Antibody variants against the Death on curing protein of Stappia

The target is the Death on curing protein from Stappia, or possibly one domain of it.

Target sequence: MAEPFWLTVADIDLIVRKVGINYPGHFIEAYPQKRNDLEAAVHRPWHKCMYGGEQDLTVLAADYIYAIGKAHAFSDGNKRVAFLAAKAFLELNYLRLTEPEEGFFAQPIKDLMANEIDTARLAALLAANVAWIDDDEH

Starting antibody Fv: VH: QVELVQSGAEVKKPGESLKISCKGSGYTFTGYDIGWVRQAPGKGLEWMGEIQPGDGSTEYSPSFQGQVTISADKSISTAYLQWSSLKASDTAMYYCARTKPYGSIFVYWGQGTLVTVSS VL: DIALTQPASVSGSPGQSITISCTGTSSDVLSKDFLSWYQQHPGKAPKLMIFSVSERKSGVSNRFSGSKSGNTASLTISGLQAEDEADYYCSSYDMSRKIAVFGGGTKLTVL

Predicted structure:
Amino acid sequence: MAEPFWLTVADIDLIVRKVGINYPGHFIEAYPQKRNDLEAAVHRPWHKCMYGGEQDLTVLAADYIYAIGKAHAFSDGNKRVAFLAAKAFLELNYLRLTEPEEGFFAQPIKDLMANEIDTARLAALLAANVAWIDDDEH
Amino acid sequence: QVELVQSGAEVKKPGESLKISCKGSGYTFTGYDIGWVRQAPGKGLEWMGEIQPGDGSTEYSPSFQGQVTISADKSISTAYLQWSSLKASDTAMYYCARTKPYGSIFVYWGQGTLVTVSS
Amino acid sequence: DIALTQPASVSGSPGQSITISCTGTSSDVLSKDFLSWYQQHPGKAPKLMIFSVSERKSGVSNRFSGSKSGNTASLTISGLQAEDEADYYCSSYDMSRKIAVFGGGTKLTVL
Repeated sequence: MAEPFWLTVADIDLIVRKVGINYPGHFIEAYPQKRNDLEAAVHRPWHKCMYGGEQDLTVLAADYIYAIGKAHAFSDGNKRVAFLAAKAFLELNYLRLTEPEEGFFAQPIKDLMANEIDTARLAALLAANVAWIDDDEH
Repeated sequence: QVELVQSGAEVKKPGESLKISCKGSGYTFTGYDIGWVRQAPGKGLEWMGEIQPGDGSTEYSPSFQGQVTISADKSISTAYLQWSSLKASDTAMYYCARTKPYGSIFVYWGQGTLVTVSS
Repeated sequence: DIALTQPASVSGSPGQSITISCTGTSSDVLSKDFLSWYQQHPGKAPKLMIFSVSERKSGVSNRFSGSKSGNTASLTISGLQAEDEADYYCSSYDMSRKIAVFGGGTKLTVL
């Protein structure tokens, strides 16, 4: 049983920089008082796997979305950073997430942040939209 | 498998020094933190502090700051709890427990070391 | 500083459900997911039952569940059994001070 590869806070920092570069005029400021909350959020899926026994990569990816979105560590783009983090986590673990249409996950993630759906529902939507990366499966 | 083995029970007098140990095995010792938890007879659990053996950094409960020293020797996968001058009120069971940074969730516990301090 | 308050004791009969409360002296419990529950039988080290408010440790019976509302976390044990008789501790973590805190403990008696 292989342990997943995990995101680090440095991975989140890289994502935030890329979002700011690709959307000029958007100032994404990290809140210093939220840095520990972000670190805790990044470790939450690790706890769910290692202590809770969760092995489904899409459930863990949904947990990344929930935890990072709820941390509110940035002045803007928290849901977008959360989504890109989950996508990066899946790719690190040889799953490519492809949206069936642009912005497909925006409303489900908004609903998750409002507690109108749970992470299990979001995980099911993710699972329907992933495929193995064949050349890198090993 | 992950195991934390503590040093044996101690009977001491007030004013004496003491150093008790917690040896970790079955995992990469420097990849995790070791916390120390006190339980006085008939009382609840009290977090005393913890150490990250990888860089030696420590955190102490305000109640125990300056009262004990937490240290580690990563070359032998061992953490320590130390008193320079024991008091009768230090009589307790002392547990070590493994955790990770950020959240202090204790899954693996040592068997405990009973320290008795009496005149 | 964070303190966690628990009732000193609770009791129930086999088959009943009981709830143990854990109330923080500040808003830490509500705004953070650093809430765990430990079971301790006499003479034994504590055992992690629930972490992250409501996540069961692998191998823990689904009779144990955790929740929070406001500044109070709750451990619920359904279908009470004799082996559930033990001391129960909540624990939380203060990220800003980098300290952990245990509640005072609750003795569960199964009548």

The site is a mostly helical stretch from Asn36 to Gly53. Antibody residues carry the prefix H: (heavy) or L: (light), target residues carry none, and numbering is sequential along each chain. All structures and binding outcomes are computational estimates, and none has been measured. Each design is made from, and compared with, the best design so far.

1. H:Ile105→Asn + L:Ser58→His replaces an isoleucine lying against His47 and Tyr51 and a serine whose backbone hydrogen-bonds to that of Tyr51. The predicted loss is large. No reliable complex emerges; lost hydrophobic cover for Tyr51 may contribute.

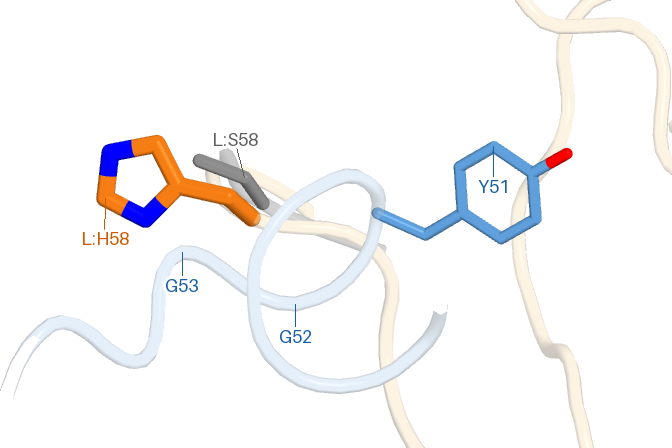
L:Ser58→His beside Tyr51, Gly52 and Gly53, with the old side chain gray, the new orange and target residues blue. Each close-up shows one of several predicted models, with close polar atoms joined by dashes; only those that persist from model to model count as bonds in the text.

2. H:Tyr32→Phe + L:Phe51→Tyr + L:Met95→Phe alters residues touching, respectively, Trp46, the patch formed by His47, Lys48, Tyr51 and Gly52, and Asn36. The design is predicted to bind far worse. Its placement is uncertain, but the patch may not accommodate an added hydroxyl.

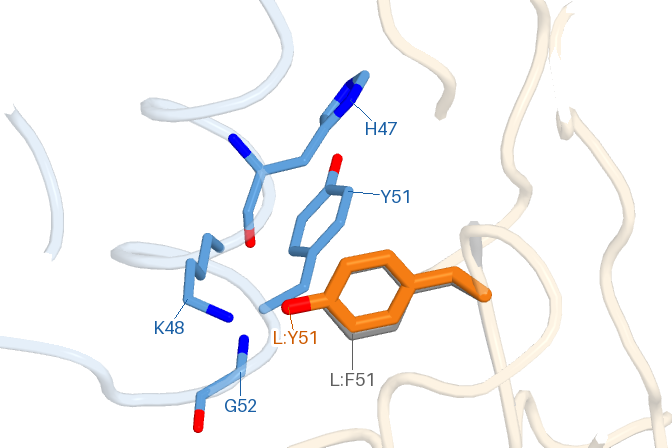
L:Phe51→Tyr, overlaid on the earlier pose, near His47, Lys48 and Tyr51.

3. H:Ser104→Phe + L:Ser52→Glu + L:Met95→Phe changes a serine without a steady partner, another grazing Arg44, and the methionine on Asn36. Predicted binding is essentially unchanged. L:Glu52 meets Arg44 and hydrogen-bonds to His47, while L:Phe95 covers Asn36, Asp37 and Ala40. Repulsion between L:Glu52 and nearby Asp63 may offset these additions, and the edits are not kept.

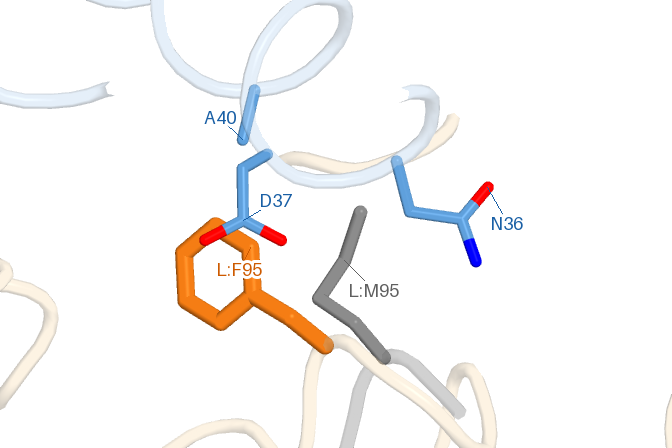
L:Met95→Phe beside Asn36, Asp37 and Ala40.

4. H:Tyr32→Arg + H:Val107→Tyr + L:Glu55→Tyr alters contacts with Trp46 and Tyr51 and a salt bridge to Lys48. A large predicted loss follows, without a dependable structure. Tyrosine cannot supply the glutamate's charge, which is one plausible cause.

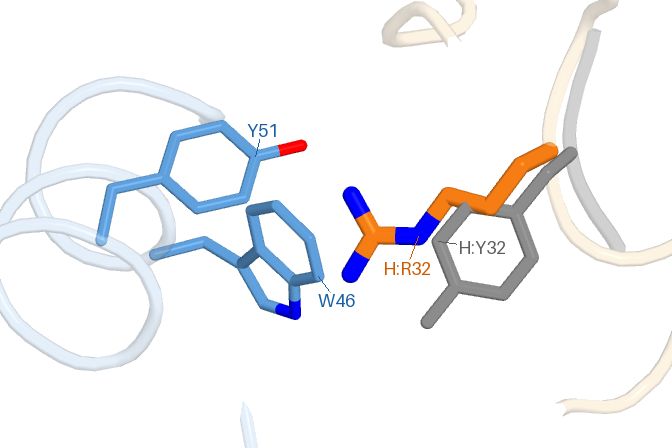
H:Tyr32→Arg, overlaid on the earlier pose, near Trp46 and Tyr51.

5. L:Phe51→Tyr + L:Lys57→Pro + L:Met95→Phe changes two neighbours of Tyr51 and one of Asn36. Binding is predicted to be far worse. The complex is unresolved; the edits shared with design 2 are suspect, although proline could also distort its loop.

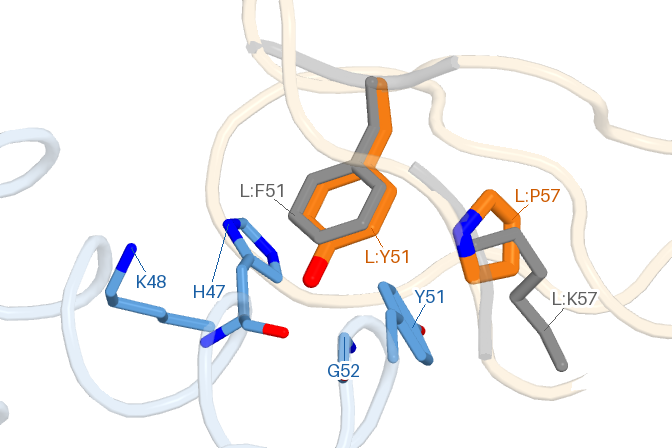
L:Phe51→Tyr + L:Lys57→Pro, overlaid on the earlier pose, near His47, Lys48 and Tyr51.

6. L:Lys32→Asp + L:Lys57→Leu replaces one lysine paired with Asp37 and another resting on Tyr51. A large predicted gain makes this the best design so far. L:Asp32 forms a backbone hydrogen bond with Arg44, H:Pro101 gains one with His43, and L:Leu57 stays against Tyr51. The antibody may sit more favorably overall, though neither edit can be credited alone.

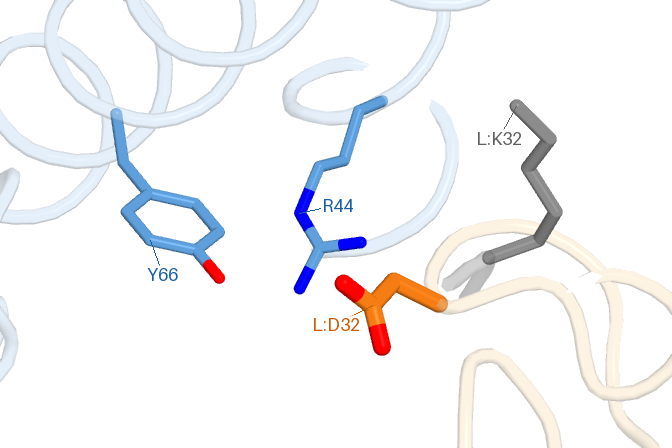
L:Lys32→Asp near Arg44 and Tyr66, with the old binder overlaid on the new pose.

7. H:Tyr102→Val + L:Asp32→Gln + L:Glu55→Gln affects packing against Asn36 and Glu39, the backbone bond to Arg44, and the Lys48 salt bridge. The result is a large predicted loss. No trustworthy pose is found, perhaps because an aromatic surface and a charge pair disappear together.

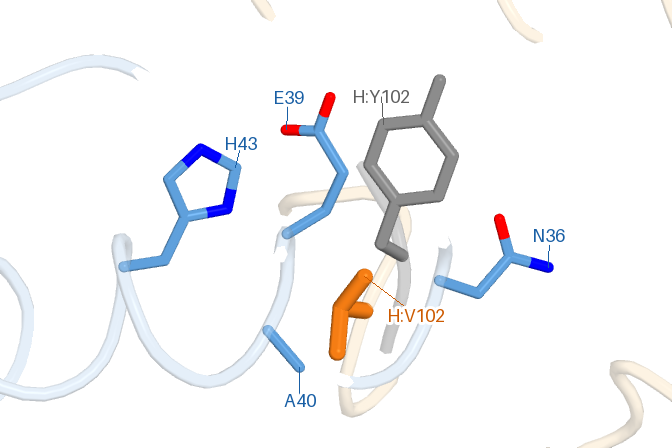
H:Tyr102→Val, overlaid on the earlier pose, near Asn36, Glu39, Ala40 and His43.

8. H:Lys100→Arg + L:Asp33→Arg + L:Glu55→Lys changes a lysine on Trp46 and the acids paired with Arg44 and Lys48. This design is predicted to bind far worse and cannot be placed reliably. Positive side chains facing two positive target residues probably repel them.

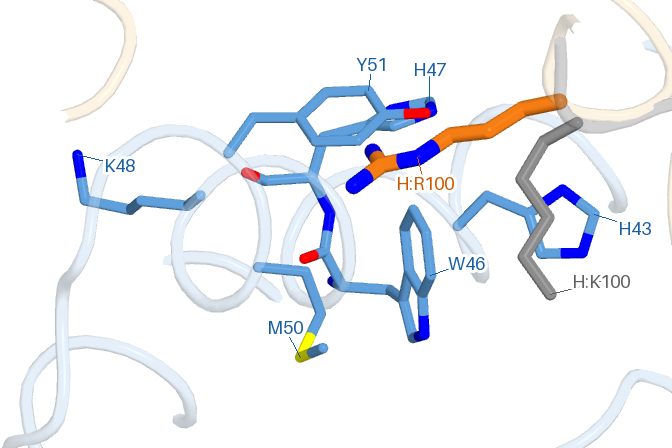
H:Lys100→Arg, overlaid on the earlier pose, near His43, Trp46 and Met50.

9. H:Lys100→Tyr + L:Glu55→Trp + L:Ser58→Leu replaces partners of Trp46, Lys48 and the Tyr51 backbone. The predicted loss is large. H:Tyr100 touches Trp46 and hydrogen-bonds to His43, which loses its bond with H:Pro101, while L:Leu58 keeps the backbone link. L:Trp55 merely leans on Lys48, suggesting that packing substitutes poorly for the salt bridge.

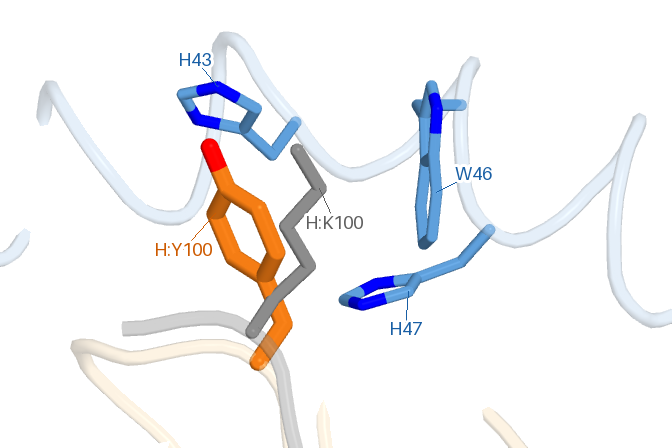
H:Lys100→Tyr beside His43, Trp46 and His47.

10. H:Lys100→Leu + H:Val107→Asp + L:Leu57→Lys changes one residue on Trp46 and two on Tyr51. The design is predicted to bind better, and all three edits are carried forward. H:Leu100 spans Trp46, Met50 and Tyr51, with a backbone hydrogen bond to the last, and H:Asp107 and L:Lys57 both touch Tyr51. H:Thr99 and H:Tyr102 gain hydrogen bonds to Tyr51 and the Ala40 backbone, respectively, while some contacts lapse, including H:Tyr32 with Trp46. Leucine plausibly suits this nonpolar surface, though its effect is not isolated.

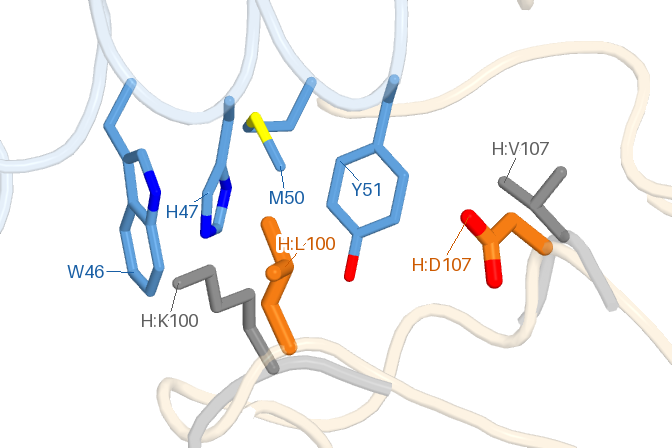
H:Lys100→Leu + H:Val107→Asp near Trp46, Met50 and Tyr51, with the old binder overlaid on the new pose.

11. H:Gly31→Asp + L:Asp32→Lys + L:Met95→Phe edits residues that now have no steady contacts, although L:Asp32 brushes Arg44. A predicted gain results, giving the best design so far. L:Lys32 again pairs with Asp37 and lies along Asn36 and Ala40, L:Phe95 meets Asn36, and H:Asp31 finds no lasting partner. Fuller coverage of this end of the site may explain the gain.

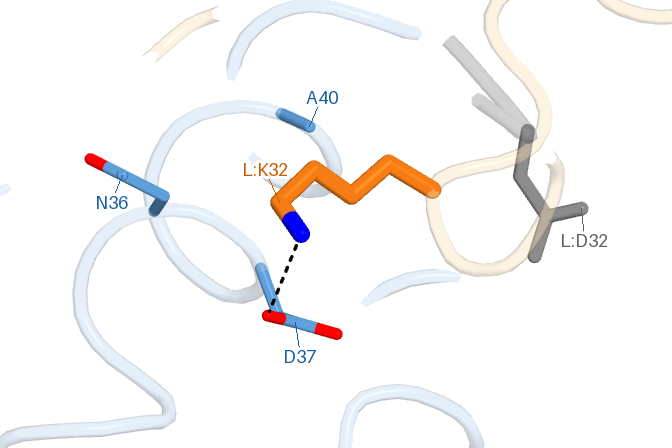
L:Asp32→Lys near Asn36, Asp37 and Ala40, with the old binder overlaid on the new pose.

12. H:Leu100→Ala + H:Ile105→Leu + L:Phe51→Tyr alters three residues surrounding Tyr51. Predicted binding is far worse. The geometry is uncertain, but alanine is probably too short to span Trp46 and Met50, and the added hydroxyl may again interfere.

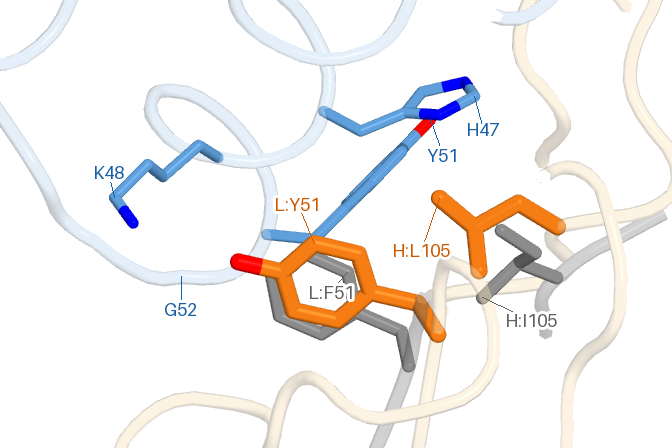
L:Phe51→Tyr + H:Ile105→Leu beside His47, Lys48, Tyr51 and Gly52.

13. H:Tyr32→Lys + H:Pro101→Lys + H:Asp107→Glu replaces a tyrosine grazing Met50, the proline against Trp46 and the aspartate against Tyr51. It brings a large predicted loss. H:Glu107 keeps its contact, but H:Lys101 scarcely reaches Trp46 and H:Tyr102 leaves Ala40. The proline may help hold this loop in shape.

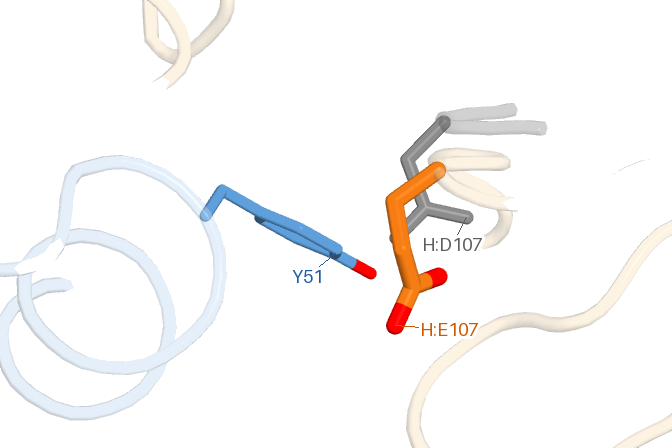
H:Asp107→Glu beside Tyr51.

14. H:Ile105→Leu + L:Lys32→Ser + L:Phe51→Tyr changes two partners of Tyr51 and the lysine paired with Asp37. The design is predicted to bind far worse. H:Leu105 and L:Tyr51 retain their predecessors' contacts, but L:Ser32 forms no salt bridge and H:Tyr102 withdraws from Glu39 and Ala40. These losses may outweigh new hydrogen bonds to Asn36 and Asp37.

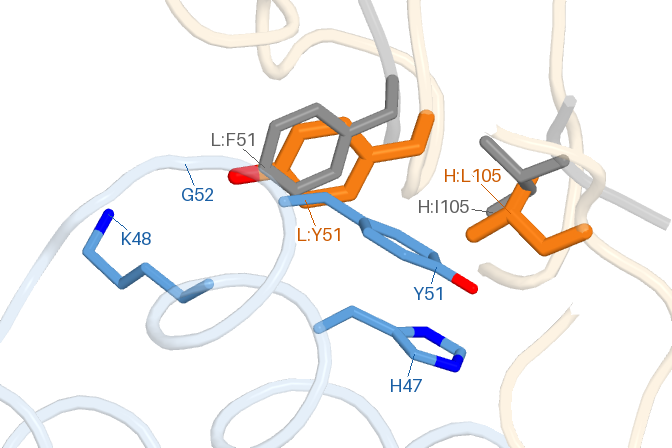
L:Phe51→Tyr + H:Ile105→Leu beside His47, Lys48, Tyr51 and Gly52.

15. L:Glu55→Lys + L:Ser58→Arg replaces the partner of Lys48 and the serine against Tyr51 and Gly52. A large loss is predicted, with no credible binding mode. Added positive charge near Lys48 is a likely cause.

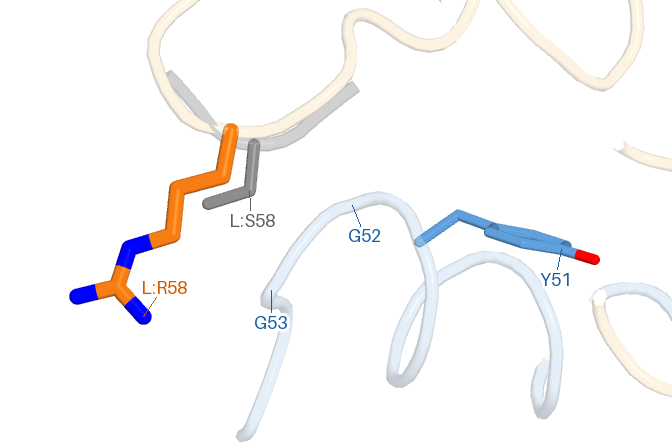
L:Ser58→Arg, overlaid on the earlier pose, near Tyr51, Gly52 and Gly53.

16. H:Thr99→Phe + L:Phe51→Thr changes a hydrogen-bond partner of Tyr51 and the ring covering His47, Lys48, Tyr51 and Gly52. Binding is predicted to be far worse. No reliable complex is obtained; removing the threonine hydroxyl and the light-chain ring could each be costly.

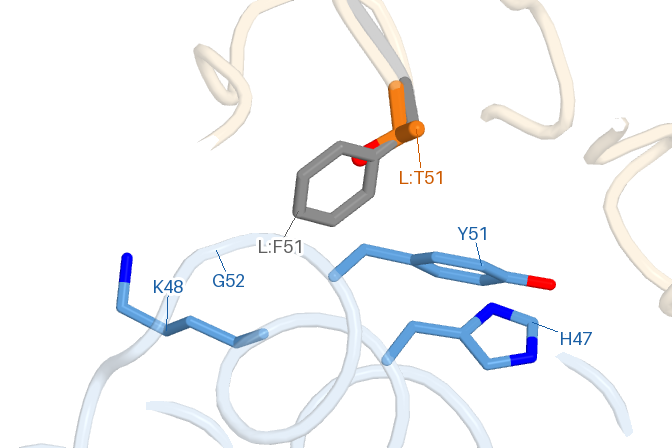
L:Phe51→Thr, overlaid on the earlier pose, near His47, Lys48, Tyr51 and Gly52.

17. H:Leu100→Arg + L:Phe34→Tyr replaces the leucine across Trp46, Met50 and Tyr51 and a ring on His47. The outcome is a large predicted loss. H:Arg100 gains a salt bridge to Glu3 and L:Tyr34 a hydrogen bond to His47, but these apparently fail to repay the leucine's packing against Met50 and Tyr51.

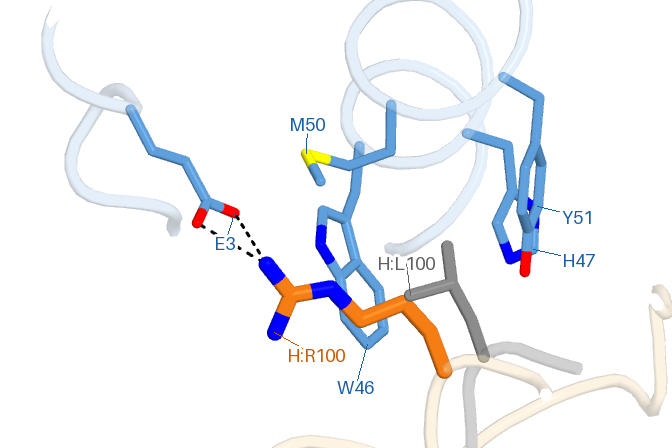
H:Leu100→Arg beside Glu3, Trp46, Met50 and Tyr51.

Design 11 is the best overall and is predicted to bind far better than the start, with a confidently modelled interface. Because both edits of design 6 are later reversed, its net changes are H:Gly31→Asp + H:Lys100→Leu + H:Val107→Asp + L:Met95→Phe.

Final antibody Fv: VH: QVELVQSGAEVKKPGESLKISCKGSGYTFTDYDIGWVRQAPGKGLEWMGEIQPGDGSTEYSPSFQGQVTISADKSISTAYLQWSSLKASDTAMYYCARTLPYGSIFDYWGQGTLVTVSS VL: DIALTQPASVSGSPGQSITISCTGTSSDVLSKDFLSWYQQHPGKAPKLMIFSVSERKSGVSNRFSGSKSGNTASLTISGLQAEDEADYYCSSYDFSRKIAVFGGGTKLTVL

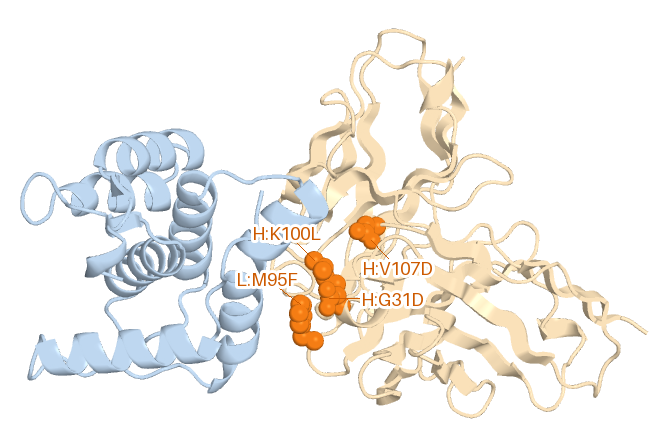
The final complex, with the target pale blue, the binder pale orange and side chains differing from the start as orange spheres.

Since every design combines edits, preferences at single positions remain inferences. The predictions favor nonpolar cover for Trp46, Met50 and Tyr51, supplied by H:Leu100, H:Pro101 and H:Ile105 in the third heavy-chain loop and by L:Phe51 in the framework. Hydrogen bonds from H:Thr99 and the L:Ser58 backbone further secure Tyr51, while aromatic H:Tyr102 covers Glu39, Ala40 and His43.

Around this core they favor the acids L:Asp33 and L:Glu55 opposite Arg44 and Lys48. L:Lys32 suits Asp37 in the final setting, although aspartate there also appears in a predicted gain, and L:57 accepts lysine or leucine. They disfavor neutral or positive residues at L:55, tyrosine or threonine at L:51, and trading the packing of H:Leu100 for extra polar contacts.